The target was a four helix bundle protein from Gemmatimonas.

Target sequence: MQNPANLEVWRRSMDLAVELHRVARGIPGRSAPGLSAQLRRAVASIPANIAEGVGQPSPGLVAKHLAIAIASNFEVETHLLLAVRLCPSLGTCDEALDELRQLRRMLYALRTHYQRQSLSERTP

Starting binder: NKKELLKLFEEKYKELAKFLKKYIKESGNLGSKEDKKVVRKSAKNLKLIAETIAELEEEIEEEE

The predicted pose of the binder on its target:
Amino acid sequence: MQNPANLEVWRRSMDLAVELHRVARGIPGRSAPGLSAQLRRAVASIPANIAEGVGQPSPGLVAKHLAIAIASNFEVETHLLLAVRLCPSLGTCDEALDELRQLRRMLYALRTHYQRQSLSERTP
Amino acid sequence: NKKELLKLFEEKYKELAKFLKKYIKESGNLGSKEDKKVVRKSAKNLKLIAETIAELEEEIEEEE
Repeated sequence: MQNPANLEVWRRSMDLAVELHRVARGIPGRSAPGLSAQLRRAVASIPANIAEGVGQPSPGLVAKHLAIAIASNFEVETHLLLAVRLCPSLGTCDEALDELRQLRRMLYALRTHYQRQSLSERTP
Repeated sequence: NKKELLKLFEEKYKELAKFLKKYIKESGNLGSKEDKKVVRKSAKNLKLIAETIAELEEEIEEEE
């Protein structure tokens, strides 16, 4: 049975990926080698792992994919903060950083839900 | 400014480290490819954050 919160976090993660793809194109390769590519890969990983997780047959595997999405969310924040530090013309990216943190809180809650479900299914 | 950014990276280091420690405790043997991906992504990120903190600390000290 599909959880509506999975669709919401997936949709918002997709919107963020589109936005940060545009931000990443503004990162000069000379001053920050590889950062644009790393940011783009990390931000795409969030919705990809949410989608992969909802397709899993067990709640334990769902929880593991959501953990990958959380790890990727942390990576995006690191790369975005580095971009702000190294490329002042990008501004502070406060709205994107706030959205990342809101998504992280949603991902923590979703993962906790599936982890608890996984433990209850292992006990009669 | 650099001091505010330093604080953000320090808070982020603590949060990510707490997440990774909890994940390792809950996962047990870390045998799955998903486990390895979580650990690899998190460890690489913690290293980058630590390096950035060290760089920011040096820059702030030089400006003072």

All the structures and binding effects here were computed, not measured, and these predictions could be mistaken.

## Round 1: E15R and F19H

The binder bearing E15R and F19H was predicted to fall far short of the running best, at this point the starting design. Both positions sat on the binder's first helix. E15 had rested against target F74, with a salt bridge to target R104 and a hydrogen bond to target Y108. F19 had covered the target's A67, I70, F74 and Y108. No reliable binding arrangement emerged for the variant, plausibly because arginine faced a like charge and histidine was too polar for that hydrophobic patch. Neither mutation was kept.

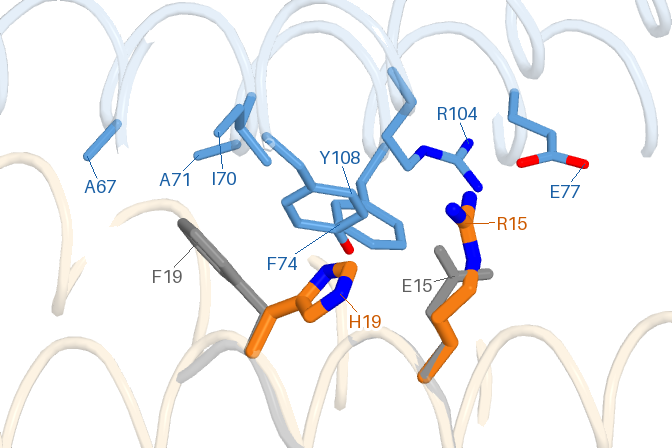
F19H and E15R overlaid on the earlier pose, with old side chains in gray, new ones in orange and target residues, including I70, F74, R104 and Y108, in blue. The close-ups each come from a single predicted structure, whose polar contacts are dashed; the text goes by what most predictions agree on, which may be fewer bonds.

## Round 2: S42F and I49K

S42F and I49K, on the binder's second helix, appeared to impair predicted binding severely. S42 had only grazed target A71, and I49 target T78, yet the variant could not be placed with confidence. Such light contacts explained little, though there may have been no room for a ring or a charge.

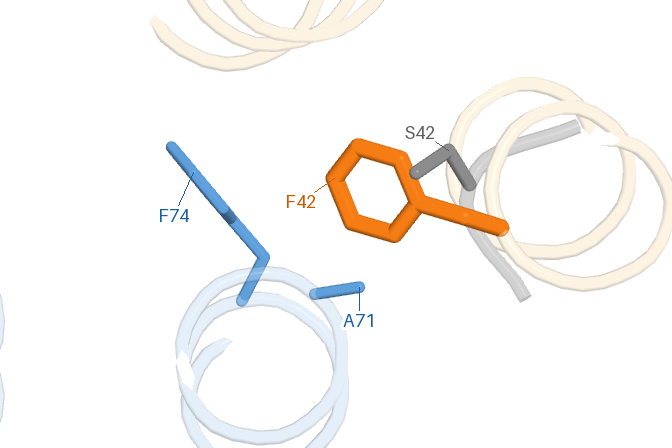
S42F overlaid on the earlier pose, beside target A71 and F74.

## Round 3: E15R and K37E

The modelled interaction between the target and the E15R, K37E variant suffered. On the binder's second helix, position 37 leaned on target I68 both before and after. Binder R15 still touched target F74, but the links to target R104 and Y108 were gone. That made the charge reversal at 15 the likelier culprit, although it was not tested alone.

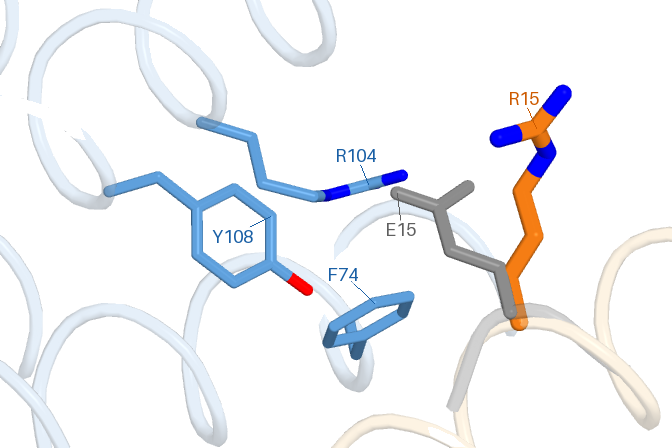
E15R with target F74, R104 and Y108.

## Round 4: K12L and N45A

Against the running best, the K12L, N45A variant lost heavily on predicted affinity. Binder K12, on the first helix, and N45, on the second, had each hydrogen-bonded to the target's F74 backbone and to its T78. Neither new side chain could make those bonds, and no convincing complex formed. Either mutation, or both, could have been responsible.

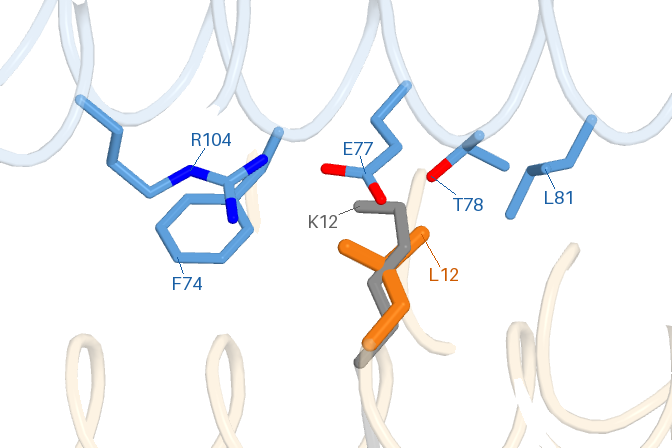
K12L among target F74, E77, T78, L81 and R104.

## Round 5: K12E and F19R

The binder bearing K12E and F19R greatly underperformed the running best in the prediction. Its placement was uncertain, but the old contacts suggested two problems. Binder K12 had lain against target E77, so glutamate would have set acid beside acid. Arginine at binder position 19 would have pushed a charge into the hydrophobic patch.

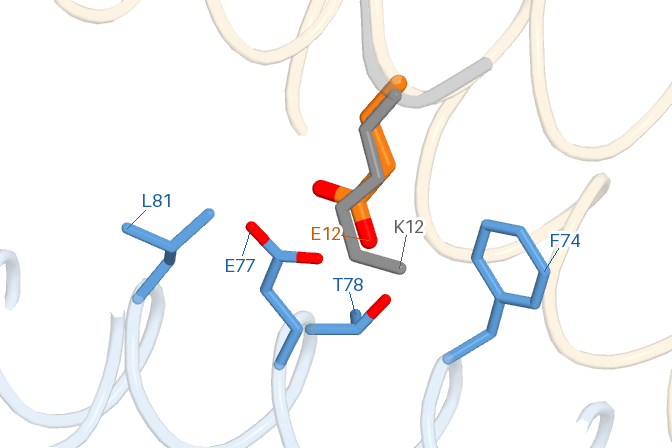
K12E overlaid on the earlier pose, near target F74, E77, T78 and L81.

## Round 6: E15K and E59D

E15K with E59D appeared to weaken computed binding sharply. Both binder glutamates had paired with target arginines, E15 with R104 and E59, late in the second helix, with R85. Lysine reversed one charge, and aspartate shortened the reach of the other. Both salt bridges may have failed, though there was no dependable structure to check.

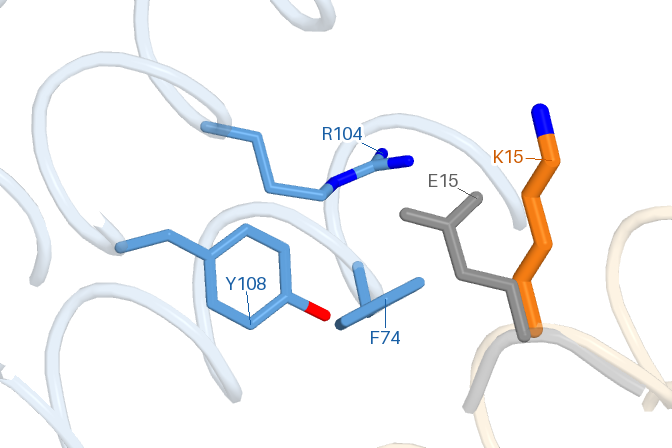
E15K with target F74, R104 and Y108.

## Round 7: L5E and F19T

The predicted interaction suffered badly with L5E and F19T. Binder L5, early in the first helix, had rested on target R85. We might have expected a glutamate there to find a salt bridge, but the binder sat differently, and neither new residue held a lasting contact. Threonine was probably too small to stand in for the ring of binder F19.

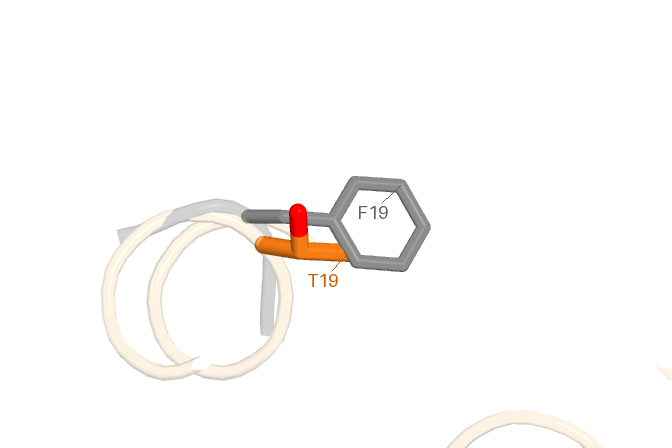
F19T, with the old binder overlaid on the new pose and no target residue near enough to draw.

## Round 8: L5Q and E26T

Against the running best, still the starting design, the L5Q, E26T variant lost by a wide margin on computed affinity. Binder E26, at the end of the first helix, had formed a salt bridge with target R111, which threonine could not replace. Glutamine offered target R85 less nonpolar surface than leucine had. Weakening both ends of the helix may explain why no clear binding mode emerged.

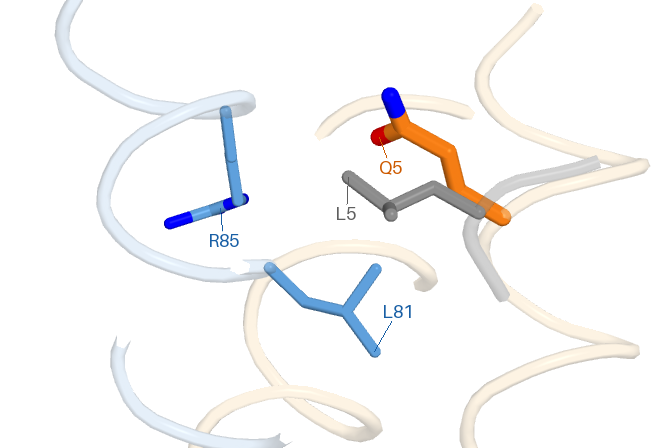
L5Q overlaid on the earlier pose, beside target L81 and R85.

## Round 9: L16K and E26V

The binder bearing L16K and E26V was predicted to do far worse than the running best. Binder L16, midway along the first helix, had pressed against target F74, where a lysine would likely have buried its charge. Valine, meanwhile, could not pair with target R111. The variant had no trustworthy position on the target.

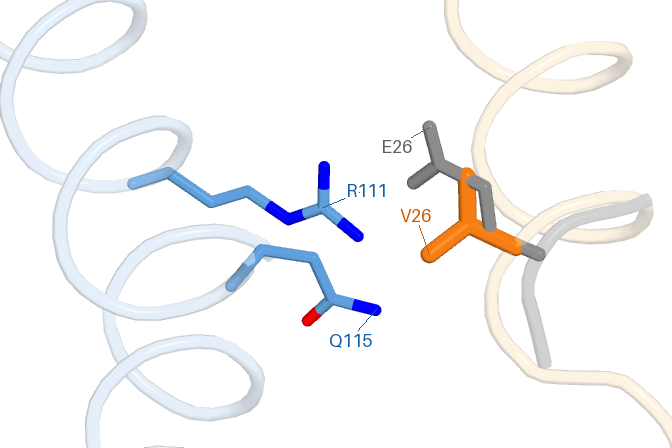
E26V overlaid on the earlier pose, near target R111 and Q115.

## Round 10: F19N and K41I

F19N and K41I appeared to do great harm to predicted binding. From the second helix, binder K41 had lain along target I68 and A71, with a hydrogen bond to target S72 and a salt bridge to target E75. Now the binder shifted: its I41 met target F74 and E77, and its N19 made no consistent contact. Those new contacts seemed a poor exchange for the original fit.

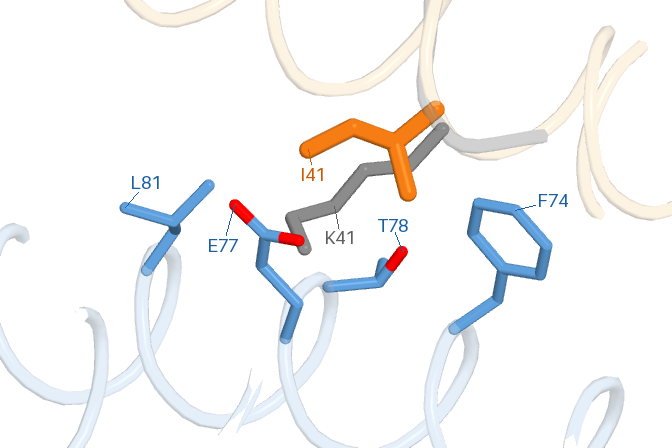
K41I near target F74, E77, T78 and L81, with the old binder overlaid on the new pose.

## Round 11: K12L and F19S

The computed interaction between the target and the K12L, F19S variant suffered greatly. No well-defined complex emerged. Serine could hardly have covered the surface that binder F19 had, and every pair that removed this ring had now fared badly. The effect of leucine at binder position 12 therefore remained unresolved.

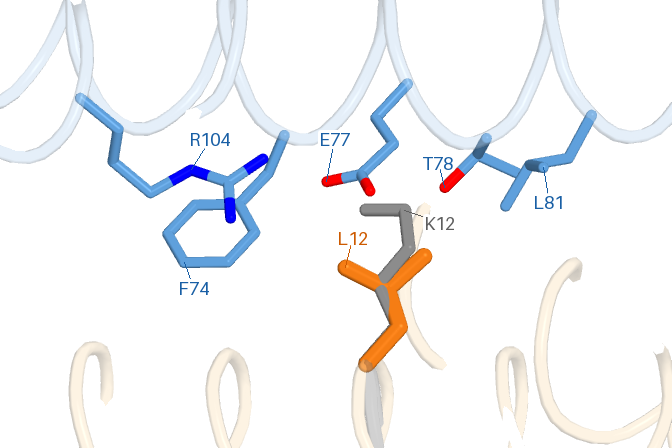
K12L overlaid on the earlier pose, among target F74, E77, T78, L81 and R104.

## Round 12: L16K and S27A

On predicted affinity, the L16K, S27A variant lost heavily to the running best. Binder S27, in the loop between the helices, had merely brushed target K64. With a second L16K variant failing to settle on the target, suspicion fell on the positive charge beside target F74.

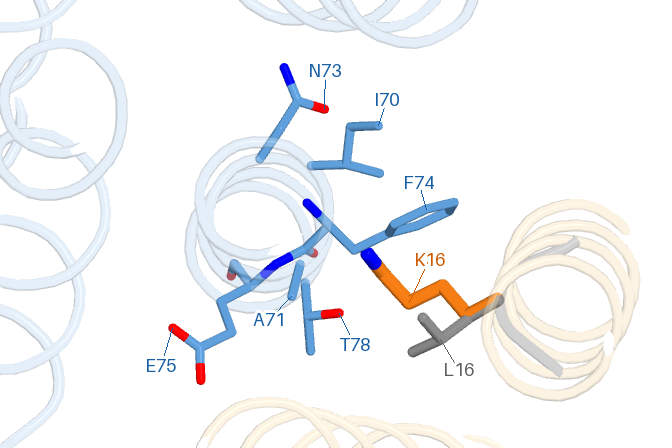
L16K overlaid on the earlier pose, near target A71, F74, E75 and T78.

## Round 13: F9L and Y23F

The binder bearing F9L and Y23F underperformed the running best in the model. Both mutations trimmed side chains on its first helix. F9 had covered target L81 and L82, whereas leucine scarcely reached L81. Without its hydroxyl, binder residue 23 kept target A67 but lost target R111. New contacts appeared, from binder L8, E26 and K41 to target L81, Q115 and S72 respectively, but apparently did not compensate.

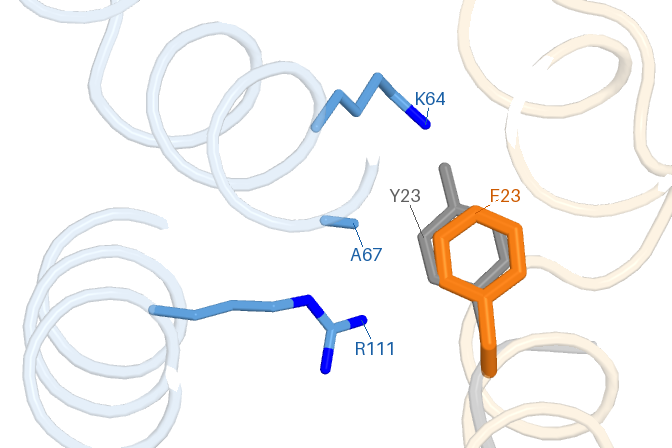
Y23F with target K64, A67 and R111.

## Round 14: K12R and E15R

K12R and E15R appeared to impair modelled binding drastically. Binder K12 had already been close to the like charge of target R104, with binder E15 supplying a counter-charge. Two arginines there probably made the region repulsive, consistent with the lack of any credible docked structure.

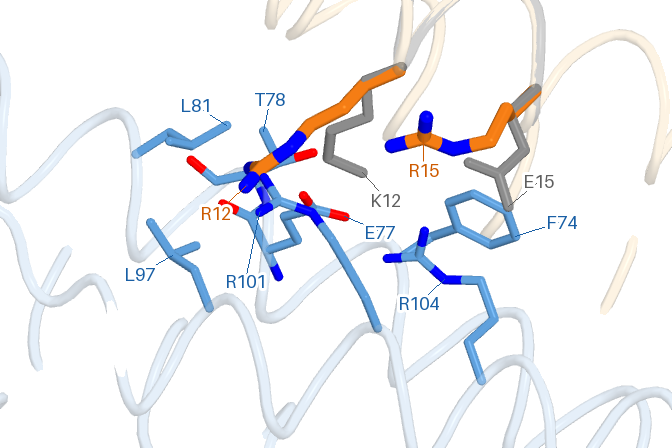
K12R and E15R overlaid on the earlier pose, near target F74, E77, R101 and R104.

## Round 15: E15L and E26D

The predicted interaction suffered severely with E15L and E26D. Binder L15 stayed against target F74 but could not bond to target R104 or Y108. Binder D26 kept the negative charge yet no longer held target R111, presumably because it was one carbon shorter. Reach seemed to matter along with charge.

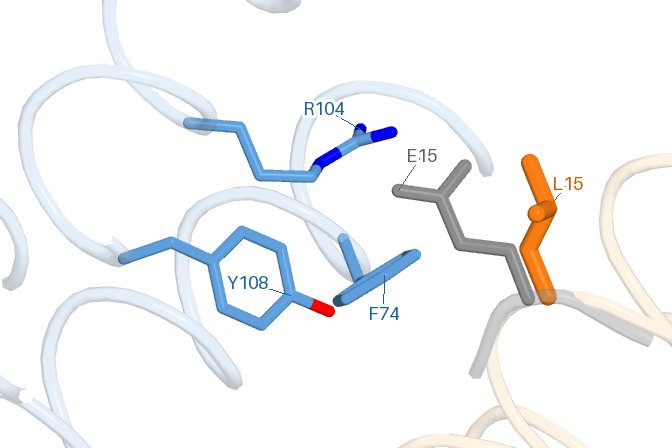
E15L with target F74, R104 and Y108.

## Round 16: N45F and E59Q

Against the running best, the N45F, E59Q variant lost a great deal of predicted affinity. Phenylalanine put bulk where binder N45 had hydrogen-bonded to the target's F74 backbone and T78, and glutamine removed a charge facing target R85. Either could have left the binder without a definite placement. The starting design remained the running best.

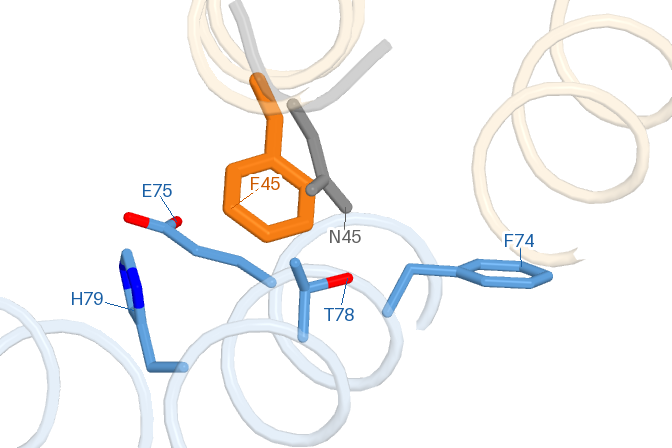
N45F among target F74, E75, T78 and H79.

## Round 17: K12L and L16Q

The binder bearing K12L and L16Q was predicted to outperform the running best by a large margin, and both mutations were carried forward. Binder L12 gave up the lysine's hydrogen bonds and nestled against target F74, E77 and T78, removing a positive charge near target R104. Binder Q16 kept the contact with target F74. Elsewhere, binder L8, K41 and I49 gained packing against target L81, S72 and T78 respectively.

Less repulsion and a closer nonpolar fit offered a plausible explanation, with neutral glutamine tolerated at 16 where lysine apparently was not. Remember that K12L had been in two losing pairs, but those had also removed binder N45 or F19. Here both were intact. Even so, we could not credit either mutation alone.

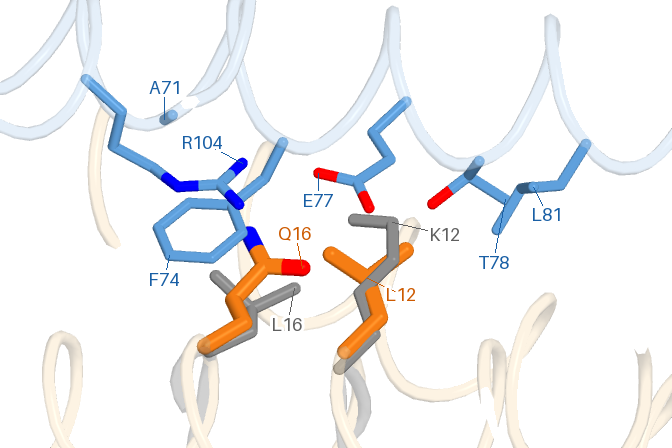
K12L and L16Q among target A71, F74, E77, T78, L81 and R104.

## Round 18: G28K and K41Y

G28K and K41Y appeared to improve predicted binding, and both joined the running best. The contacts did not readily explain why. Binder Y41 kept only target I68, giving up, among other contacts, the bonds to target S72 and E75. In the binder's loop, where G28 had made no stable contact, K28 came near the like charge of target R122. Binder S32 did gain a hydrogen bond to target K64, so perhaps replacing the flexible glycine helped position the loop.

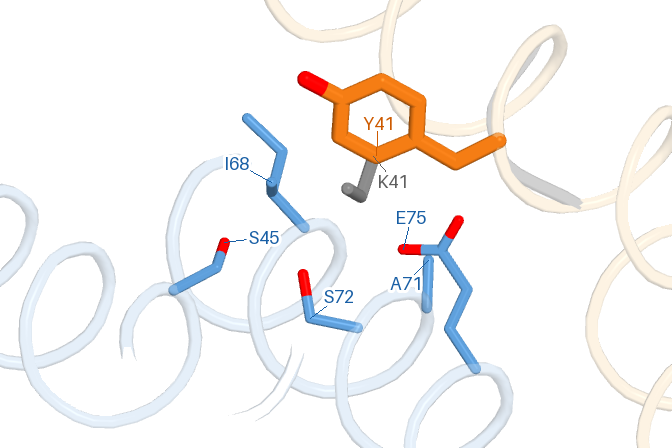
K41Y with target I68, A71, S72 and E75.

## Round 19: E26M and L56H

The modelled interaction suffered greatly when E26M and L56H were added to the running best, and neither was kept. Binder M26 touched target Q115 instead of forming the salt bridge with target R111. On the second helix, binder H56 kept the leucine's contact with target R85 and added a hydrogen bond, while binder E15 lost its bond to target Y108. The losses seemingly outweighed that gain.

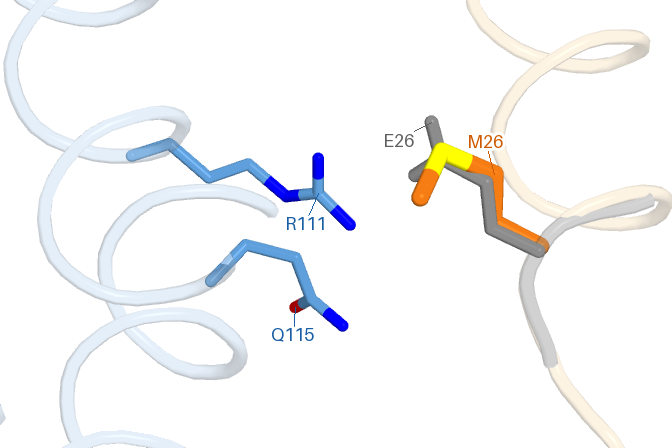
E26M with target R111 and Q115.

## What the predictions favored

The best design overall came from round 18. It carried K12L, L16Q, G28K and K41Y, and was predicted to bind far better than the start, with a confidently modelled interface.

Final binder: NKKELLKLFEELYKEQAKFLKKYIKESKNLGSKEDKKVVRYSAKNLKLIAETIAELEEEIEEEE

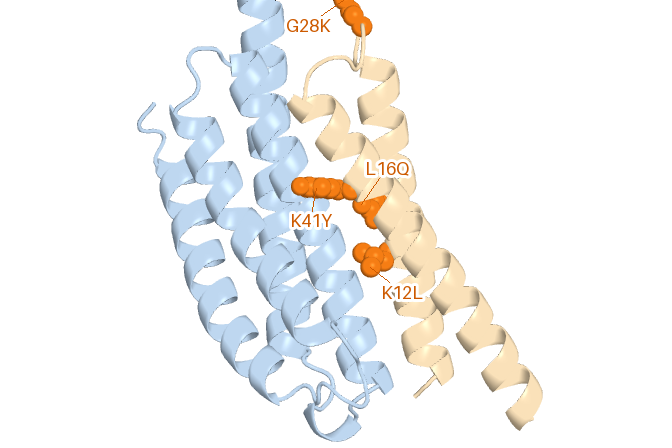
The whole final complex, with the target in pale blue, the binder in pale orange and the side chains that differ from the start as orange spheres.

So what did this target want? Because mutations came in pairs, the lessons for single positions were inferences. At the centre, the predictions favored surrounding target F74 with uncharged binder side chains: phenylalanine at 19, leucine at 12 together with glutamine at 16, and a small hydrogen-bonding asparagine at 45. Further along, binder F9, L8, L48, I49 and T52 gave largely hydrophobic cover to target T78, L81 and L82. On the other side, binder Y23, V38 and Y41 covered target A67 and I68, the tyrosine at 41 having been favored together with lysine at 28.

Around that core, the predictions favored acids long enough to reach the target's basic residues, above all binder E15 for target R104 and binder E26 for target R111. Binder D35 likewise met target K64, and binder E55 and E59 met target R85.

The changes to avoid, by these predictions, were replacing the binder's F19 with something polar, putting a positive charge at 15 or 16, shortening or neutralizing E26, and stripping the hydrogen-bonding group from 45.